How can a nanobody hold a surface that mixes greasy side chains with charged groups and exposed backbone? This site on the flagellar protein FlbD, built from strands, helices and loops, poses that problem: covering nonpolar atoms is favorable, but burying a polar group without a partner has a cost.

The target sequence: MIAVTRRNGTCFALNPDLIERVEATPDTVITLVGGTRYVVTESVEQVVAEVRDFRAAVISAADFVQHSPSQRAGLHAVRDSDI

The starting nanobody: EVQLVESGGGLVQPGGSLRLSCAASGRTSSLAIMAWFRQAPGQEREFVAGILVLQGRTLYADSVRGRFTNSRDNSKNTLYLQMNSLRAEDTAVYYCAAVELSDEVLINNEKDFDYWGQGTLVTVSS

Backbone model:
Amino acid sequence: MIAVTRRNGTCFALNPDLIERVEATPDTVITLVGGTRYVVTESVEQVVAEVRDFRAAVISAADFVQHSPSQRAGLHAVRDSDI
Amino acid sequence: EVQLVESGGGLVQPGGSLRLSCAASGRTSSLAIMAWFRQAPGQEREFVAGILVLQGRTLYADSVRGRFTNSRDNSKNTLYLQMNSLRAEDTAVYYCAAVELSDEVLINNEKDFDYWGQGTLVTVSS
């Protein structure tokens, strides 16, 4: 999820997969696929950066699972035990 | 389900420091937000600090910004709250809370959090 701030100062988290579009008019408005709209204090560029950073973190988490240190330490040592 | 267990509460002098821990167990892989709330006697429960679990972005109430540090150990599914420069008004029961991935969450609204610990008491008194 990403964090954004309404004009009243309320902070909320939003699932970026639901974002249809983000526009400045002149305030930043986030429109969700269901038609819900939020007016936020972040700029369009800041919202885009938050979505990018979230998706980068998803990719990093998936890569960590594939390159887990447990694969280096555990299974091959067990398989190298005796005959 | 998810279980949250707080620890690290106690008695501390004004200006002192204390570190709270919240251990998460169960189906923790879908947790999107973890947070600390606190409740002083006769007061409503209030937001203290939050973290977006995946990217590690931290959020703070204005009353604690610069004094408290929220952090998470991903390998242990443990949320920490480092509390520095403690004041008498920080006296409260501190609760760990969490919510799974959802469409939206009001981060400072306790009603949007699904999982709660039982709380740990922090007393700041000389």

Every structure and binding effect here is predicted by computer, and none is measured. Numbering runs sequentially along each chain rather than by an antibody scheme. Each step makes substitutions in the template, the best binder so far.

Does I33W+L59K do anything to binding? Binder I33, in CDR1, touches target M1, and binder L59, in CDR2, covers target A3 and C11. Yes, predicted binding weakens, so the template stays. No reliable pose emerges, but added bulk or a charge at these nonpolar contacts could be responsible.

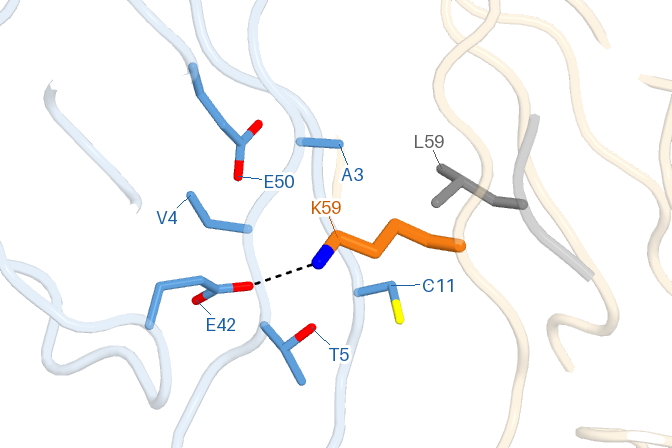
L59K near target A3, C11 and E50, with the old side chain gray, the new one orange and target residues blue. Each close-up shows one of several predicted models, with close polar atoms joined by dashes; a bond that most other predictions lack is treated as absent in the text.

What happens with A32L+D103S? Binder A32 touches target M1, while binder D103, in CDR3, pairs its backbone with target N15 and leans on L18. Modelled binding gets weaker, and the pair is dropped. The pose is uncertain, though leucine may crowd a space sized for alanine.

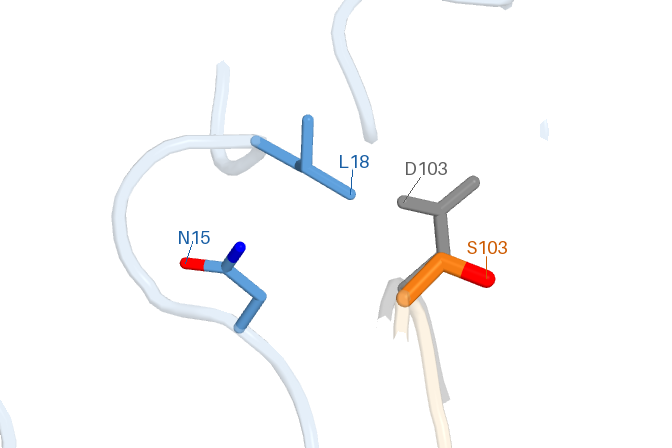
D103S beside target N15 and L18.

True or false: I33F+I107N costs some binding? Binder I33 meets target M1, and binder I107 makes a backbone hydrogen bond to target C11 while nestling against C11, F12 and A13. True, a loss is predicted, and the template stands. The binder cannot be placed reliably; asparagine plausibly suits that nonpolar patch poorly, but phenylalanine may contribute.

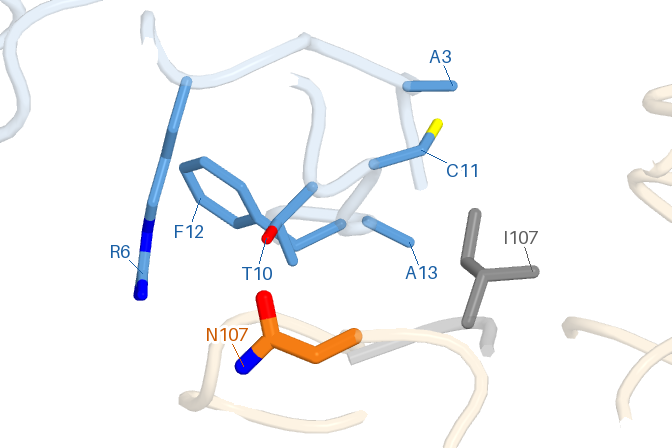
I107N laid onto the template's pose, near target C11, F12 and A13.

With L59Y+D103K, is binding tightened or loosened? The leucine covers target A3 and C11, and the aspartate meets target N15 and L18. Loosened, the prediction suggests, so neither is kept. Lysine preserves the aspartate's contacts, but tyrosine retains only target A3. Binder Q55 gains contact with target F54, while binder R57 loses its hydrogen bond to the target A3 backbone, perhaps because the ring displaces CDR2.

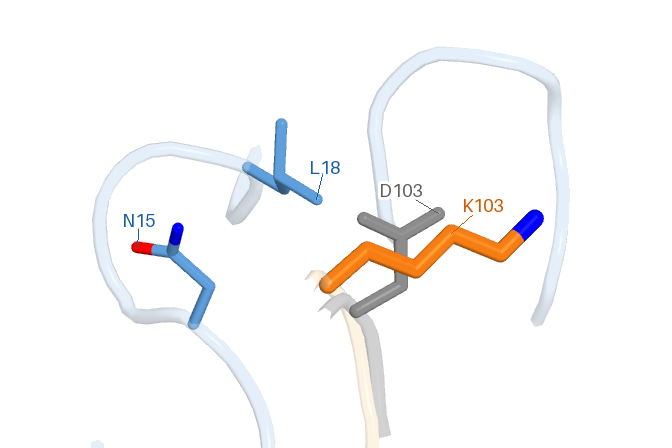
D103K beside target N15 and L18.

Can we order L101M+E104M without worrying about binding? Binder L101 touches target M1, and binder E104 hydrogen-bonds to target Y38. Yes, binding is expected to improve, and this becomes the template. Binder M101 reaches target M1, N15 and F54, while binder M104 lies against target F12 and Y38. Flexible nonpolar chains seem to suit these aromatic surfaces, though neither substitution can claim the gain alone.

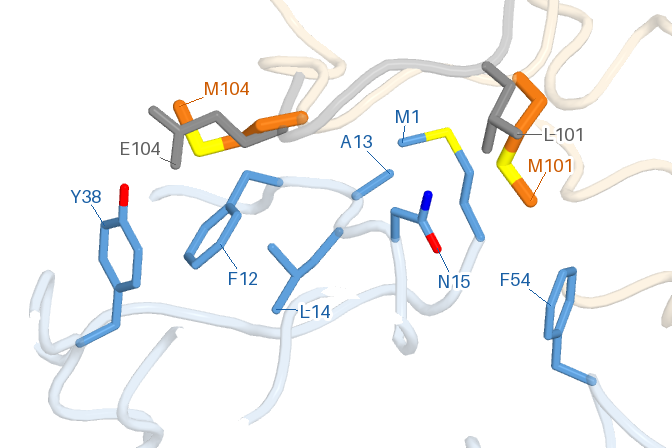
L101M+E104M among target M1, F12, N15, Y38 and F54.

Does M101L+M104V help or hurt? The first methionine spans target M1, N15 and F54, and the second meets target F12 and Y38. Neither: predicted binding is about the same, so the methionines stay. Leucine touches only target M1, while valine keeps both aromatic partners. Since restoring leucine costs nothing evident here, the earlier gain may owe more to nonpolar character at binder position 104.

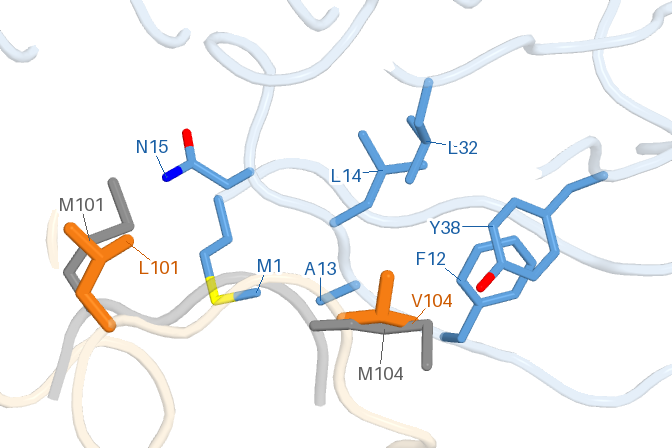
M101L+M104V among target M1, F12, N15 and Y38.

Does I33L+V105Y affect binding at all? Both old residues touch target M1, and the valine also pairs its backbone with target A13. Yes, computed binding weakens greatly, and the template is unchanged. There is no dependable pose to inspect, but tyrosine may be too large for the valine's place.

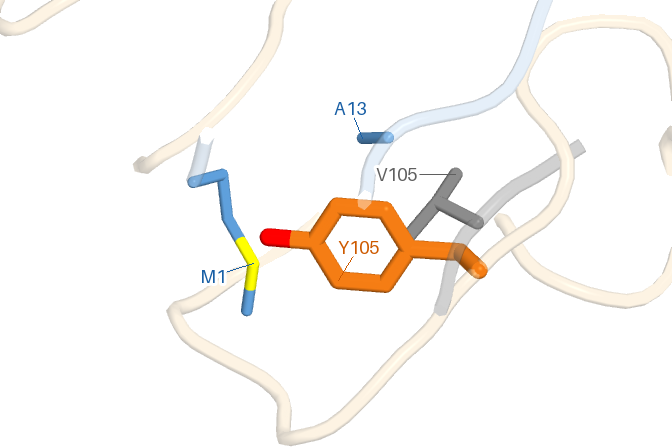
V105Y beside target M1 and A13.

What happens if we go with I33R+M104D? The isoleucine rests on target M1, and the methionine on target F12 and Y38. Predicted binding gets much weaker, and both are discarded. The pose is unresolved. Each substitution brings charge to a nonpolar contact, where shedding water is probably costly.

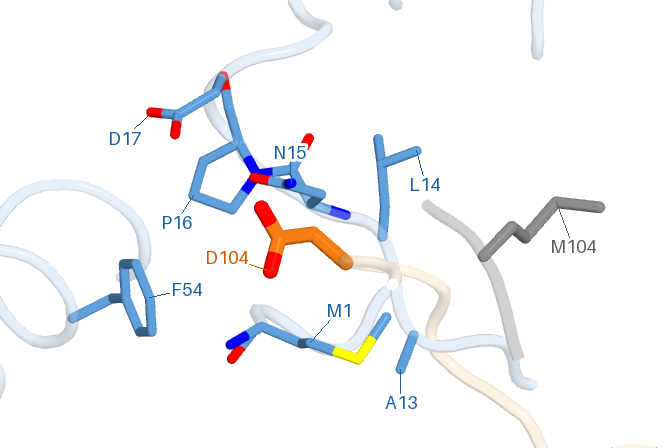
M104D laid onto the template's pose, with target M1, A13, L14 and N15.

True or false: S102A+D103P costs some binding? Binder S102 only grazes target M1 and N15, while the aspartate bonds to the target N15 backbone and touches L18. False; modelled binding improves, giving a new template. Alanine remains peripheral, proline keeps the aspartate's contacts, and binder M104 gains target L14. Proline may stiffen the loop in its bound shape while still offering a carbonyl for hydrogen bonding.

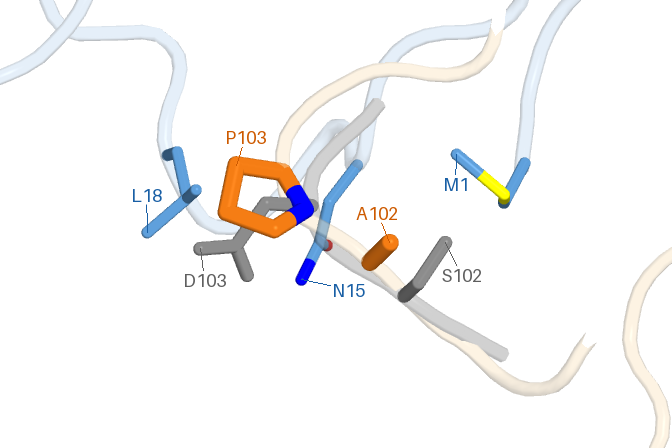
S102A+D103P near target M1, N15 and L18.

Does I107D tighten or loosen binding? The isoleucine sits against target C11, F12 and A13, with a backbone bond to C11. It loosens it sharply in the prediction, and is rejected. No trustworthy pose results, but this lone substitution suggests that a carboxylate cannot replace nonpolar cover here.

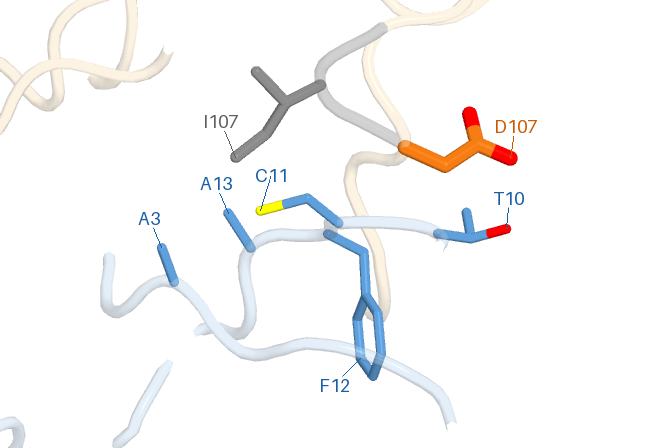
I107D laid onto the template's pose, near target C11, F12 and A13.

Can we order I33T+I107V without fear of losing binding? The first isoleucine touches target M1, and the second target C11, F12 and A13. No, a large drop is expected, so both isoleucines stay. The binder's placement is uncertain. Both replacements are branched but smaller, hinting that at least one position needs its full volume.

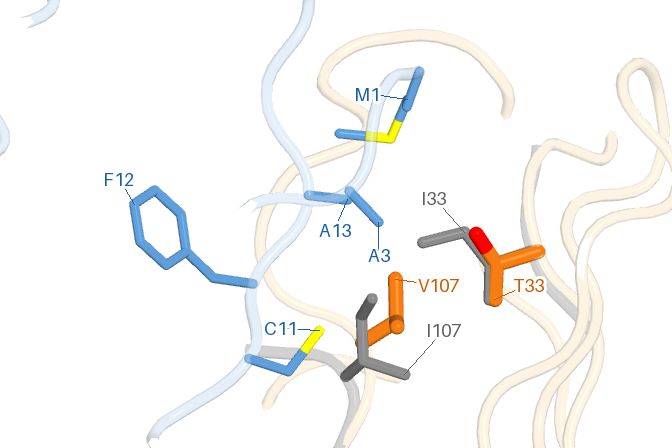
I33T+I107V laid onto the template's pose, near target M1, C11, F12 and A13.

Does L54M+V105N help or hurt? Binder L54 lies on the target's helical F54, A57 and V58, while binder V105 touches target M1 and bonds to the A13 backbone. It hurts predicted binding badly, and the template holds. Without a settled pose the cause is unclear, although asparagine is more polar than valine and less suited to a strand.

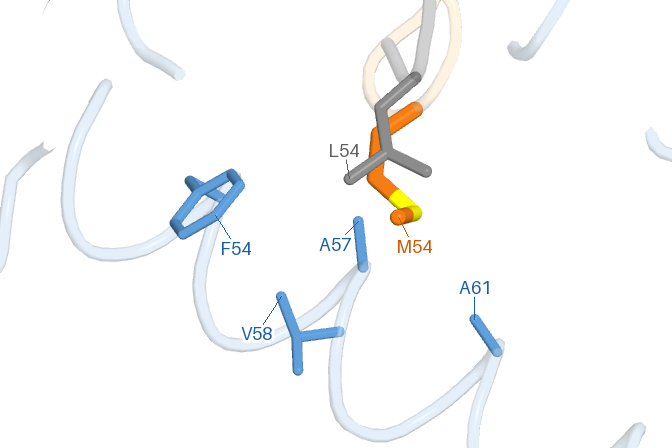
L54M beside target F54, A57 and V58.

Does V105F+N108P do anything to binding? The valine engages target M1 and A13, whereas the asparagine just brushes target T10 and C11. Yes, modelled binding falls steeply, and neither is kept. No clear pose emerges; the ring may not fit, or proline may distort the neighboring backbone pairing.

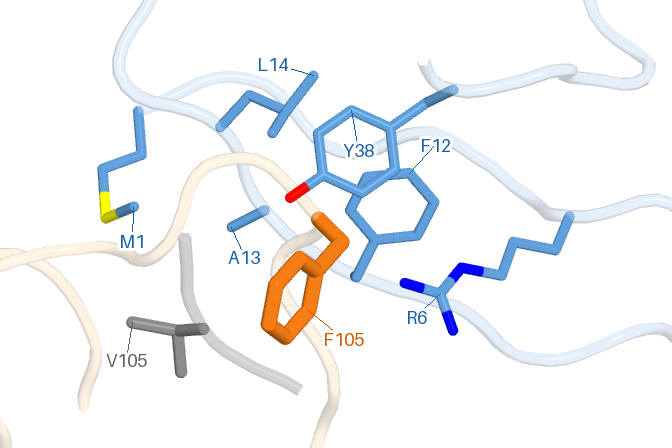
V105F laid onto the template's pose, near target M1, F12, A13 and L14.

What happens to binding with R57I+A102G? The arginine hydrogen-bonds to the target A3 backbone and forms a salt bridge with target E50; the alanine skims target M1 and N15. Computed binding gets far weaker, so the template stays. Isoleucine finds no lasting contact, and glycine remains marginal. Losing arginine's polar links is the likelier cause, though glycine could also loosen CDR3.

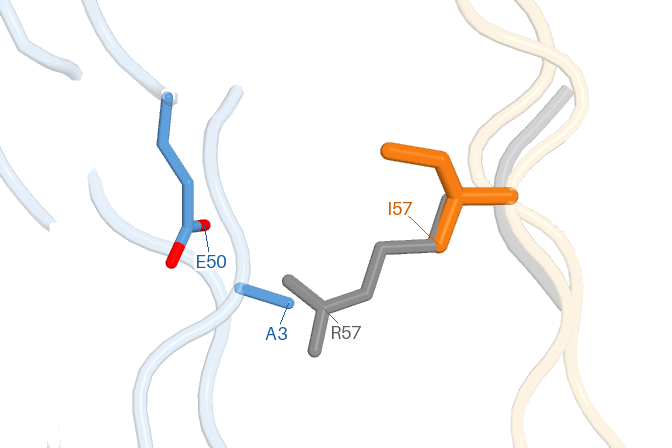
R57I beside target A3 and E50.

True or false: P103M costs some binding? The proline bonds to the target N15 backbone and rests against L18. True, predicted binding declines, and proline is retained. Methionine makes the same contacts, so these do not explain the loss. The result fits the idea that proline helps by restraining the loop.

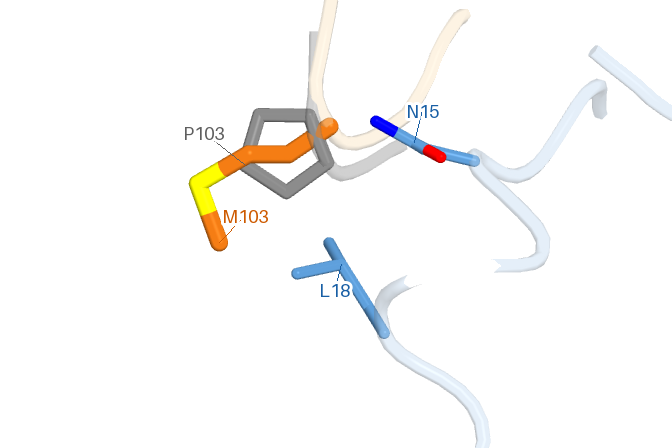
P103M beside target N15 and L18.

With M101A+L106T, is binding tightened or loosened? The methionine contacts target M1, N15 and F54, and the leucine lightly touches target T10, C11 and F12. Greatly loosened, by the look of the prediction, so the pair is dropped. Alanine scarcely reaches target M1, and threonine stays peripheral. Binder I33 loses target M1, binder P103 loses target L18, and binder M104 trades target L14 for Y38. Removing a long side chain may unsettle the surrounding fit.

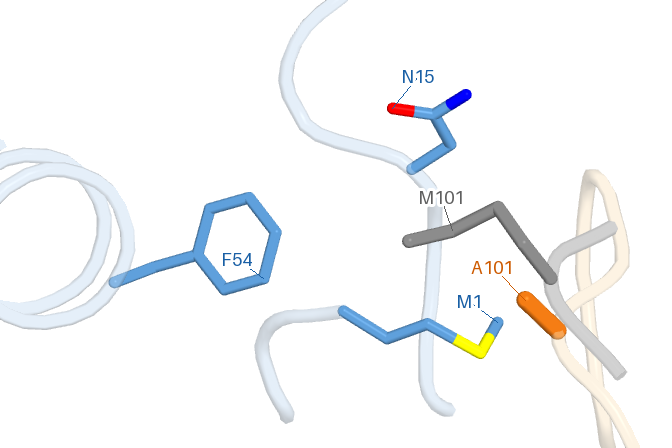
M101A near target M1, N15 and F54.

Can we order I107P without worrying about binding? The isoleucine pairs its backbone with target C11 and covers C11, F12 and A13. No, binding is expected to drop heavily, and the template stands. The pose is unreliable, but proline lacks a backbone NH and could disrupt strand pairing as well as side-chain fit.

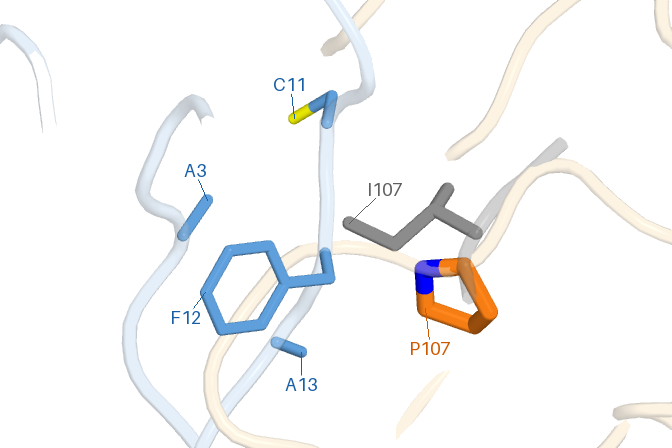
I107P laid onto the template's pose, near target C11, F12 and A13.

Does Q55P+N108G help or hurt? The glutamine hydrogen-bonds to the target M1 backbone, and the asparagine grazes target T10 and C11. It helps predicted binding and becomes the template. Proline meets target D53, glycine has no persistent contact, and binder L54 gains a backbone-to-backbone hydrogen bond with target M1. Proline may shape CDR2 for that bond, though glycine's share cannot be separated.

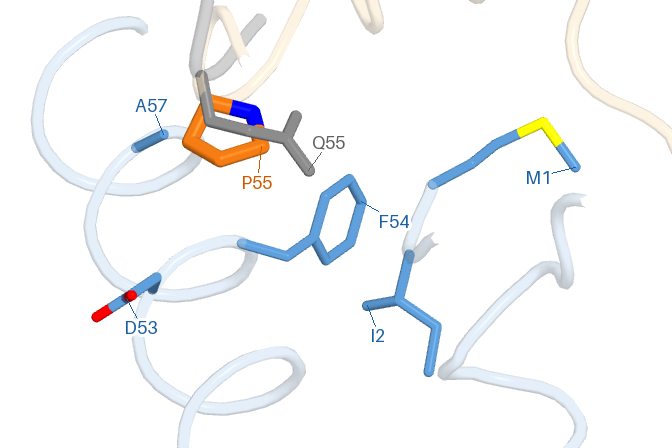
Q55P near target M1, D53 and F54.

Does L106N change binding at all? The leucine makes only glancing contact with target R6, T10, C11 and F12. Yes, modelled binding strengthens, and the substitution is carried forward. Asparagine hydrogen-bonds to target R6, while binder P55 loses contact with target D53. An amide oxygen probably suits the nearby arginine better than a loosely placed hydrocarbon does.

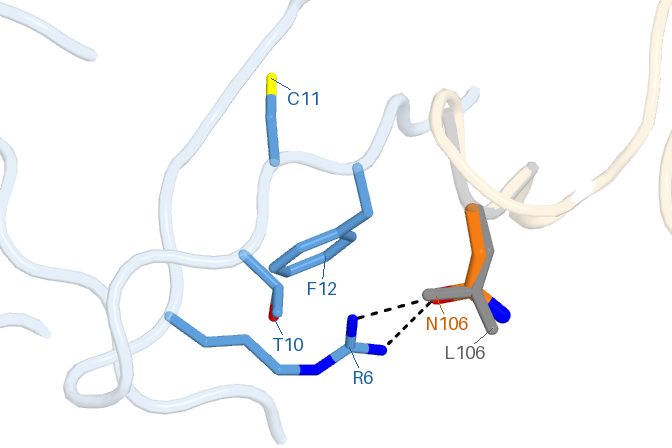
L106N near target R6, T10, C11 and F12.

The best design carries Q55P+L101M+S102A+D103P+E104M+L106N+N108G and is predicted to bind far better than the start, with a confidently modelled interface.

Its sequence: EVQLVESGGGLVQPGGSLRLSCAASGRTSSLAIMAWFRQAPGQEREFVAGILVLPGRTLYADSVRGRFTNSRDNSKNTLYLQMNSLRAEDTAVYYCAAVEMAPMVNIGNEKDFDYWGQGTLVTVSS

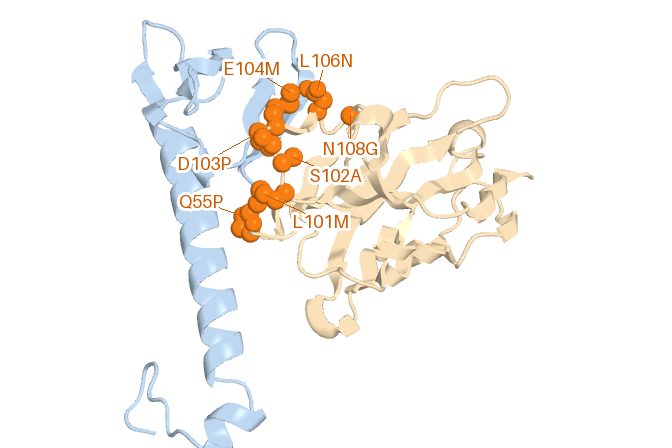
The final complex, with the target pale blue, the binder pale orange and side chains that differ from the start as orange spheres.

For this target, the predictions favor backbone pairing supported by well-fitted nonpolar side chains. Binder positions 103, 105 and 107 pair with target N15, A13 and C11, and do best among the residues tried as proline, valine and isoleucine. Between them, binder 104 suits a nonpolar chain against target F12 and Y38, and binder 106 an asparagine facing target R6. Binder A32, I33 and M101 surround target M1. In CDR2, the favored design keeps leucines at 52, 54 and 59, proline at 55, and arginine at 57 for target A3 and E50.

The clearest things to avoid are aspartate or proline at binder 107 and exchanging proline for methionine at 103. On evidence from paired substitutions only, the predictions also disfavor replacing binder I33, R57 or L59, shortening 101 to alanine, charging 104, or putting aromatic or polar side chains at 105.